Designing a nanobody against an HTH cro/C1-type domain-containing protein

Let's begin with a tryptophan. It sits in a loop near the start of our target, an HTH cro/C1-type domain-containing protein, and offers a binder a broad aromatic surface. The rest of the site is largely helical, mixing hydrophobic side chains with acidic ones.

Here is the target: MAIKTERWDAAEFLNDEEDIRLYLEAAFEDGEPAIIRAALNDVARARGMTALAKETGLSREALYKALGENGNPTLDTLVKLTRALGVRLSIAA

And here is our starting nanobody: QVQLQESGGGLVQAGGSLRLSCTTSGRTSSYPVVSWFRQAPGEEREFVGAIIRSGKSTDYADSVKGRFTISRDNAKNTFYLQMNSLKTEDTAVYYCAAARLLEGLSESSFDYWGQGTQVTVSS

Here is the predicted structure of the unmutated complex.
């Protein structure tokens, strides 16, 4: 019997700038690096990897690797990426 | 830890409407994805639709688009599934669930689940 399985692609869902910011905010509040990386990957894909690569000065391949399942972006990459996405990192007390 | 509780299920005739509620509590700030799933007897749970807890974006399974609508209260603690033009095929136990990420629409992608509420659509 065929079972209806729906694939939910975050890139198709994250169309609004406020929703994107709130999604990232929740991931950073969670704090787990894998969750943060996955959320950044979702948002980067929604925004457009080619455009983001140009803005950060990274190749598309480097972005895919940094934000992929086993990626470990450098601090420099993280700062460039969050700035390109229109958000700023800060420390909450 | 997040708690979810569904309500509003029941018996309804085909063509009718029903509104389900999902009340969430606990440490919800890290769980931005709230979704509805359903499970008919002998089937795996299937995705119905989702909403970002603090945002406005929604999406739906093709089988329910145009008939079902997800909304939320102002406090963003209660989420609704408005089901219109109901069909006998919509008969299922309906669950709400919460996740940290949008990836994956299988039940294994969601960290917290409600207990479910039965919807029965008679002809």
């Amino acid at each position: 019997m065929a079972i209806k399985t729906e694939r939910w692609d975050a890139a198709e869902f994250l169309n609004d700038e406020e929703d994107i910011r709130l999604y990232l905010e929740a991931a950073f509040e969670d704090g787990e690096p894998a969750i943060i990386r996955a959320a950044l990957n979702d948002v980067a894909r929604a925004r457009g990897m080619t455009a983001l690569a140009k803005e950060t000065g990274l190749s598309r391949e480097a972005l895919y690797k940094a934000l992929g399942e086993n990626g470990n972006p450098t601090l420099d990459t993280l700062v460039k990426l969050t700035r390109a996405l229109g958000v700023r990192l800060s420390i909450a007390a | 830890q997040v708690q979810l509780q569904e309500s509003g299920g029941g018996l309804v005739q085909a063509g009718g409407s029903l509104r389900l509620s999902c009340t969430t509590s606990g440490r919800t700030s890290s769980y931005p994805v709230v979704s509805w799933f359903r499970q008919a007897p002998g089937e795996e749970r299937e995705f119905v639709g989702a909403i970002i807890r603090s945002g406005k974006s929604t999406d739906y399974a093709d089988s329910v688009k145009g008939r079902f609508t997800i909304s939320r209260d102002n406090a963003k603690n209660t989420f609704y599934l408005q089901m219109n033009s109901l069909k006998t095929e919509d008969t299922a136990v309906y669950y709400c669930a919460a996740a940290r990420l949008l990836e994956g629409l299988s039940e294994s992608s969601f960290d917290y689940w409600g207990q479910g509420t039965q919807v029965t659509v008679s002809s």

The structures and outcomes we discuss come from a computational model, so take them as likely predictions that no measurement has confirmed.

That tryptophan is the target's Trp8, and the binder meets it with Phe47, Ala50, Leu102 and Leu105. Elsewhere, the binder's CDR1 loop reaches target Glu29 and Asp30, CDR2 lies against target Phe13, Asp19 and Leu22, and CDR3 extends to the target helix carrying Ile35. Each variant makes a mutation in the best binder so far, which we call the baseline.

1. Leucine in place of Pro32, in CDR1, versus the baseline: weaker predicted binding. The proline rests against target Tyr23 and Ala26, and with leucine the model cannot place the binder reliably. The longer side chain may need more room than this helix face leaves.

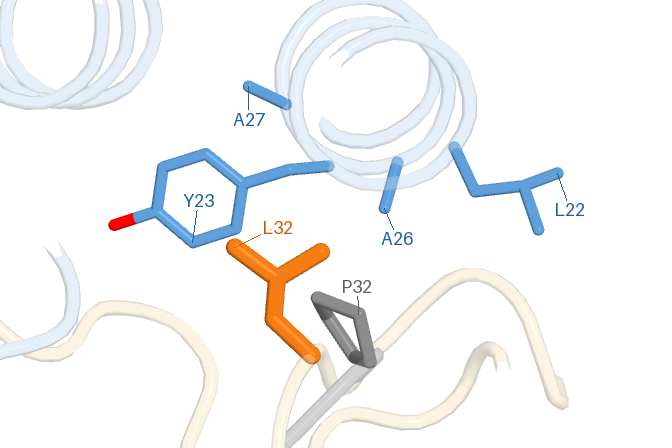
Leucine in place of Pro32, with the old side chain gray, the new one orange, and target Leu22, Tyr23, Ala26 and Ala27 blue. Each close-up shows one of several predicted models, with close polar atoms joined by dashes; only those that persist from model to model count as bonds in the text.

2. Applied to this binder, asparagine in place of Ser54, in CDR2, is predicted to be neutral for binding. Both small polar residues lean on target Leu22. Binder Lys56 picks up a salt bridge to target Asp16, but with no overall advantage, so we keep serine.

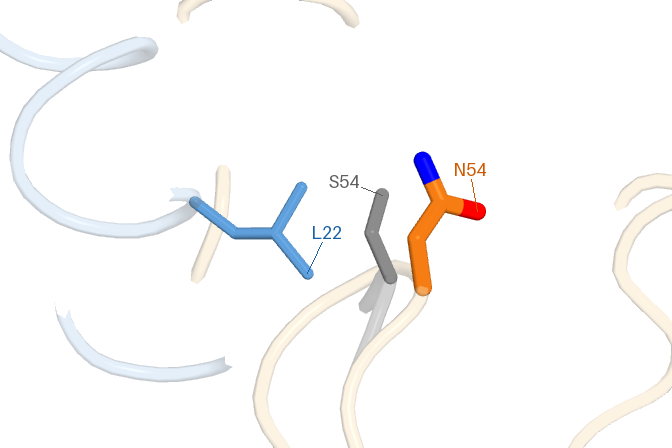
Asparagine in place of Ser54, beside target Leu22.

3. Phenylalanine in place of Leu101, in CDR3, is modelled as unfavorable for binding. Leucine fits against a hydrophobic patch of target Ile35, Ala38 and Ala39, while the variant has no dependable bound structure. Phenylalanine is hydrophobic too, so the trouble is probably the size or shape of its rigid ring.

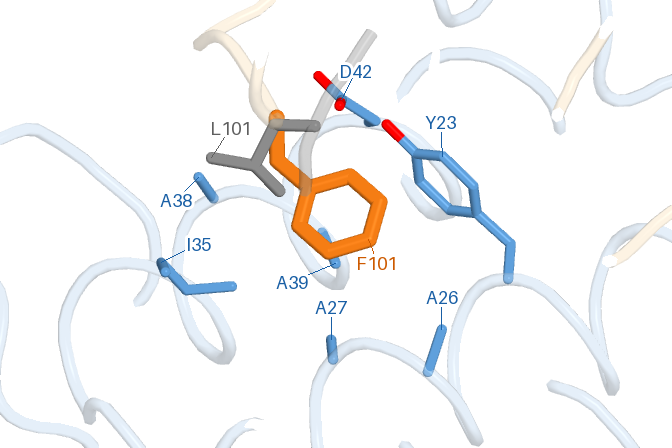
Phenylalanine in place of Leu101, among target residues including Tyr23, Ile35, Ala38 and Ala39.

4. For the variant with arginine in place of Gly55, in CDR2, predicted binding strength shrinks sharply. Glycine only grazes target Asp19 and Leu22. You might expect arginine to pair with that aspartate, but no convincing complex emerges. Perhaps the loop needs glycine's small size or backbone freedom.

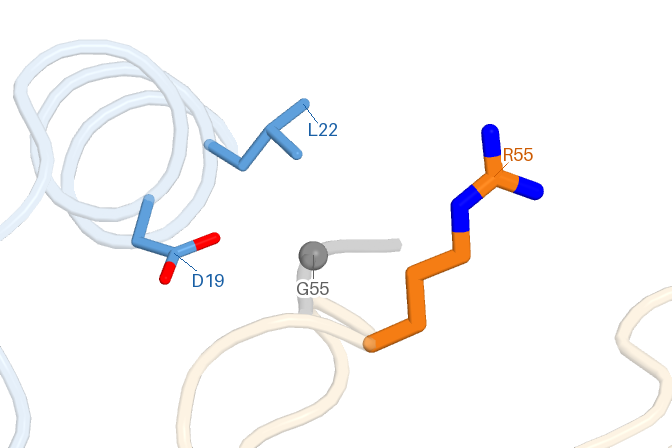
Arginine in place of Gly55, near target Asp19 and Leu22.

5. Tyrosine in place of Gly55, set against the baseline, is computed to bind more weakly. Glycine's light touch on target Asp19 and Leu22 again gives way to an uncertain placement. With both a charged and an aromatic replacement losing ground, crowding or loop strain seems a likelier cause than charge alone.

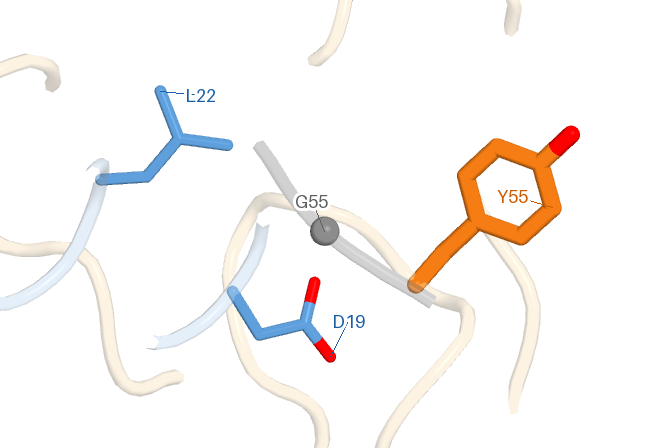
Tyrosine in place of Gly55, laid onto the earlier design's pose, with target Asp19 and Leu22.

6. In CDR3, tyrosine in place of Arg100 is predicted to be highly detrimental to binding. Arginine forms a salt bridge with target Asp30 and lies against target Ile35. Tyrosine could offer packing but has no positive charge, which may be why the model cannot settle on a binding arrangement.

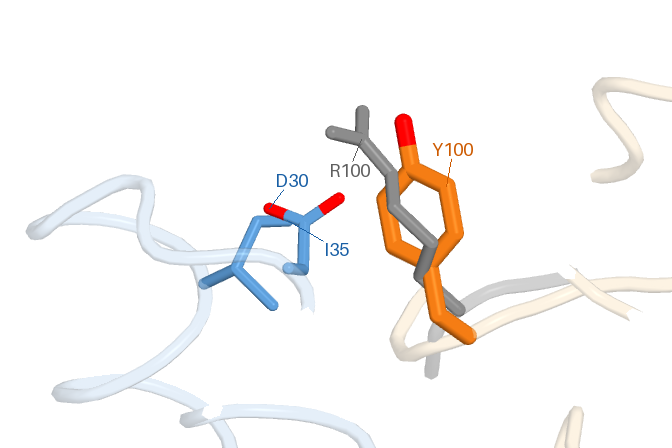
Tyrosine in place of Arg100, with target Asp30 and Ile35.

7. Arginine in place of Lys56, in CDR2, is expected to be neutral for binding. The backbone hydrogen bond to target Asp19 remains, and arginine adds packing and a salt bridge with target Asp16. Exposed charge pairs often repay little more than the cost of shedding water, which could apply here. Lysine stays.

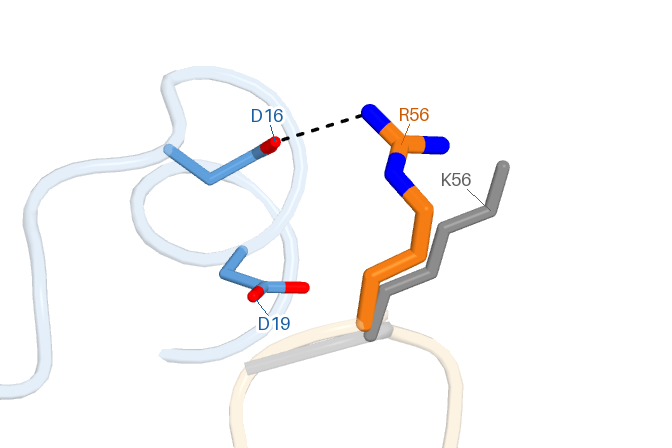
Arginine in place of Lys56, with target Asp16 and Asp19.

8. With isoleucine in place of Lys56, the modelled strength of binding persists. The charge is gone, yet the hydrogen bond to target Asp19 survives, since it comes from the backbone. That may explain why such different side chains serve equally well. The baseline is unchanged.

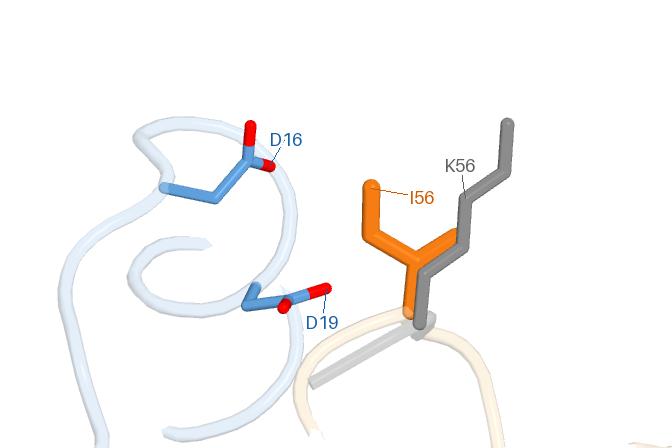
Isoleucine in place of Lys56, near target Asp16 and Asp19.

9. Phenylalanine in place of Ser54 versus the baseline: equivalent predicted binding. Serine sits against target Leu22, whereas the much larger ring only brushes it. Together with the asparagine result, this suggests a tolerant position where extra bulk buys nothing, and we stay with serine.

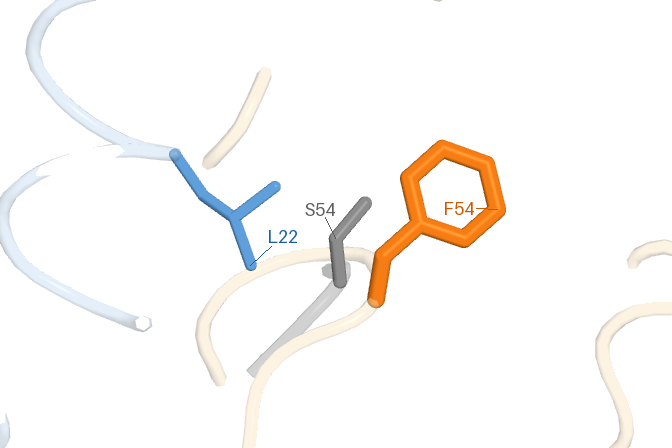
Phenylalanine in place of Ser54, beside target Leu22.

10. Back in CDR3, histidine in place of Arg100 is predicted to harm binding severely. Where arginine engages target Asp30 and Ile35, we now have no trustworthy structure to inspect. Histidine is shorter and mostly uncharged at neutral pH, so it probably cannot sustain the salt bridge.

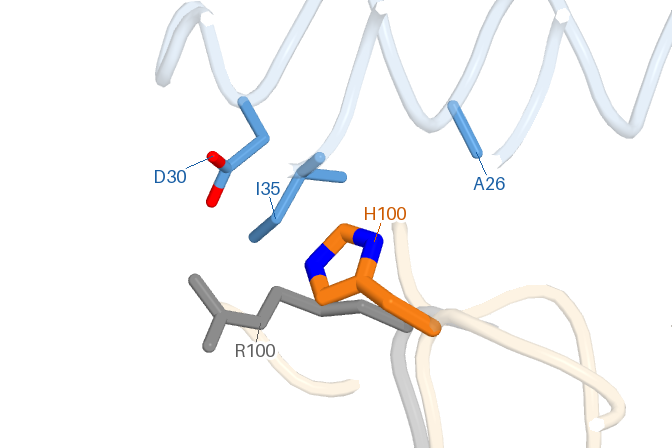
Histidine in place of Arg100, with target Ala26, Asp30 and Ile35.

11. Histidine in place of Ala50, in CDR2, is computed to be favorable for binding, and this variant becomes the baseline. Both residues touch target Trp8, but a ring plausibly covers the tryptophan better than a methyl group does. The neighbors adjust too. Binder Ser57 gains a hydrogen bond to the backbone of target Phe13, while binder Ile52 and Ser57 stop packing against that residue and binder Phe47 leaves Trp8.

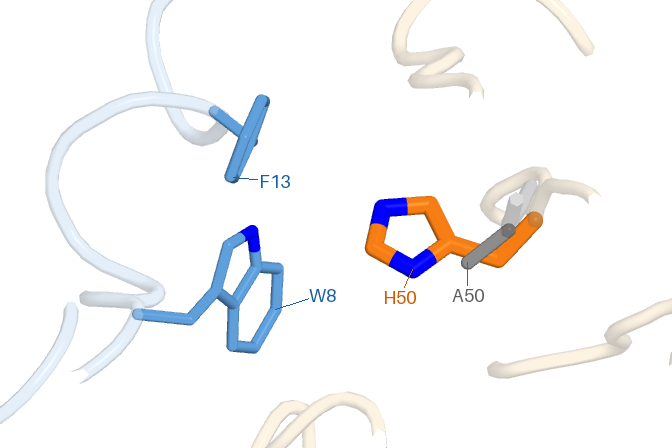
Histidine in place of Ala50, with target Trp8 and Phe13.

12. For the variant with arginine in place of Leu105, in CDR3, predicted binding strength holds steady. In the current baseline, leucine lies against target Trp8, and arginine hardly reaches it. The contacts don't tell us why that loss costs so little. We carry the baseline forward as it is.

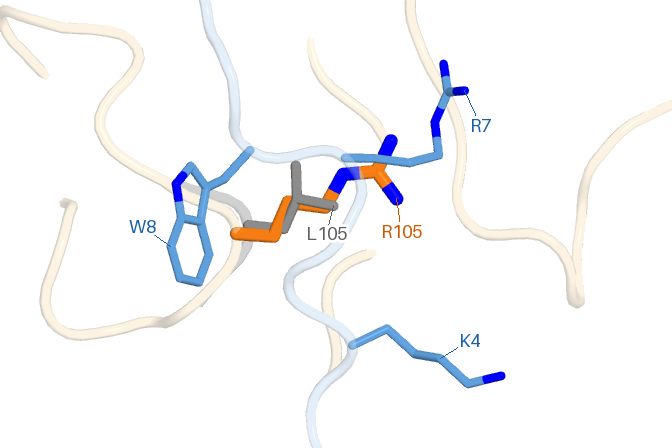
Arginine in place of Leu105, with target Lys4, Arg7 and Trp8.

13. Alanine in place of Arg100, compared with the baseline, is predicted to bind far more weakly. A methyl group cannot reproduce the salt bridge to target Asp30 or, presumably, the reach to target Ile35, and the binder's placement becomes doubtful. Tyrosine, histidine and alanine all fare badly, which points to a need for arginine's length and charge.

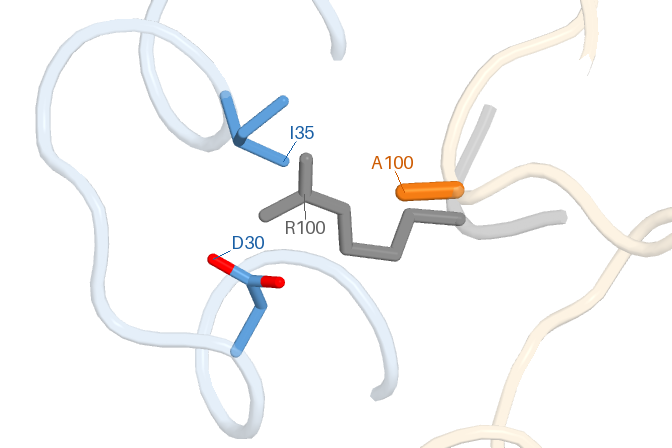
Alanine in place of Arg100, with target Asp30 and Ile35.

14. Applied to this binder, alanine in place of Pro32 is predicted to benefit binding, and it joins His50 in the baseline. The position's contact moves from target Ala26 to Tyr23. Along CDR1, binder Arg27 gains a salt bridge to target Glu29, binder Ser29 meets target Glu25, and binder Ser30 trades its hold on target Asp30 for packing against Glu29. Binder Ser57 loses its hydrogen bond to target Phe13. Alanine may let the loop resettle by removing proline's constraint without adding leucine's bulk.

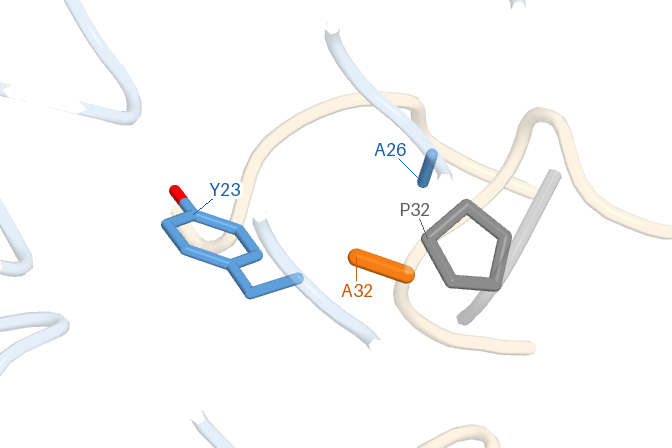
Alanine in place of Pro32, with target Tyr23 and Ala26.

15. Isoleucine in place of Leu101 is modelled as strongly unfavorable for binding. It keeps leucine's contacts with target Tyr23 and Ile35 but loses Ala38 and Ala39. Backbone hydrogen bonds also disappear between binder Glu103 and target Trp8, and between binder Leu105 and target Glu6. Isoleucine has the same atoms as leucine but branches closer to the backbone, and that seems enough to disturb the fit of CDR3.

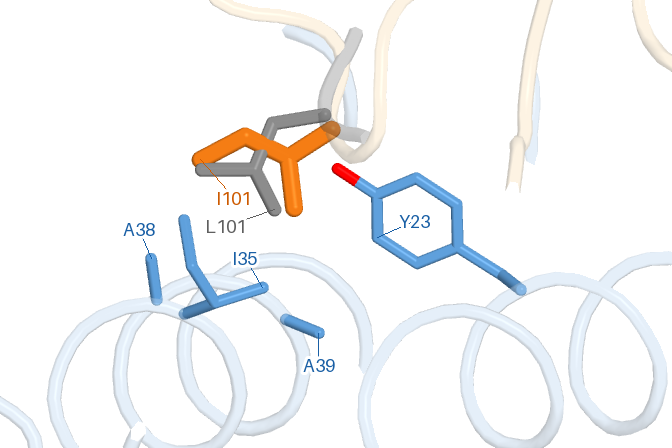
Isoleucine in place of Leu101, with target Tyr23, Ile35, Ala38 and Ala39.

16. With isoleucine in place of Gly104, in CDR3, computed binding strength shrinks. Glycine skims target Glu6, Arg7 and Trp8, while isoleucine presses on Trp8 and makes a backbone hydrogen bond with it. However, binder Leu102 leaves Trp8 and picks up target Leu14. Farther off, binder Ser29 and Arg53 lose packing against target Glu25 and Leu22, as binder Ser30 and Phe47 gain it against target Asp30 and Glu6. The local gain apparently comes at the expense of the wider fit.

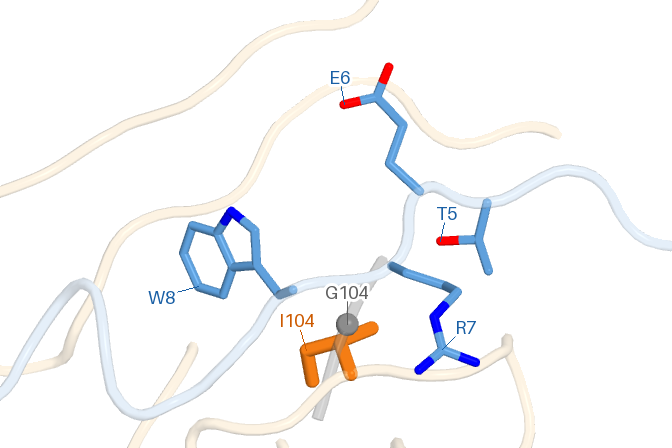
Isoleucine in place of Gly104, along target Thr5, Glu6, Arg7 and Trp8.

17. Arginine in place of Leu105, versus a baseline that now includes Ala32: stronger predicted binding, so we adopt it. Both residues lie against target Glu6 and Trp8 and form a backbone hydrogen bond with Glu6, so the contacts alone don't explain the gain. A positive charge near that glutamate may help, though no salt bridge appears. Since the same mutation is neutral with Pro32 present, its value seems to depend on how the rest of the binder sits.

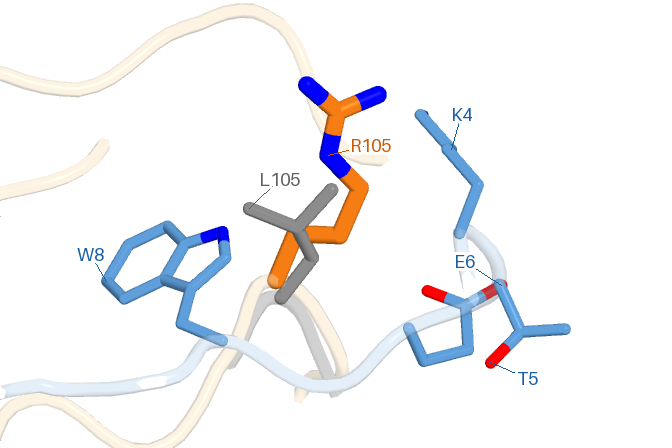
Arginine in place of Leu105, with target Lys4, Thr5, Glu6 and Trp8.

That brings us to the best design of the series, which carries alanine in place of Pro32, histidine in place of Ala50 and arginine in place of Leu105. It is predicted to bind far better than the starting nanobody, and its interface is modelled with confidence.

Here is its sequence: QVQLQESGGGLVQAGGSLRLSCTTSGRTSSYAVVSWFRQAPGEEREFVGHIIRSGKSTDYADSVKGRFTISRDNAKNTFYLQMNSLKTEDTAVYYCAAARLLEGRSESSFDYWGQGTQVTVSS

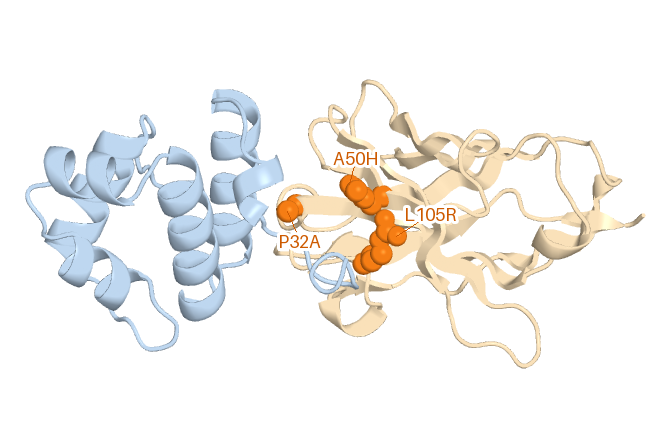
The whole final complex, with the target pale blue, the binder pale orange, and the side chains that differ from the start as orange spheres.

So what does this target want? The predictions favor a CDR3 with arginine at position 100, pairing with target Asp30, and leucine at 101, fitted against target Tyr23, Ile35, Ala38 and Ala39. Binder Leu102, never varied here, sits among target Trp8, Ala10, Phe13 and Tyr23, while the backbone at binder positions 103 and 105 hydrogen-bonds to the target's tryptophan loop.

Around that core, they favor histidine at binder position 50 against target Trp8 and Phe13, a small alanine at 32 against target Tyr23, and, with those present, arginine at 105. Binder Arg53 and Lys56 meet the target's acidic residues in the final model, although position 56, like 54, accepts quite different side chains.

Finally, the predictions argue against replacing binder Arg100, reshaping Leu101, enlarging position 32, or putting bulky side chains on Gly55 and Gly104. A residue that hardly touches this target can still be one worth keeping.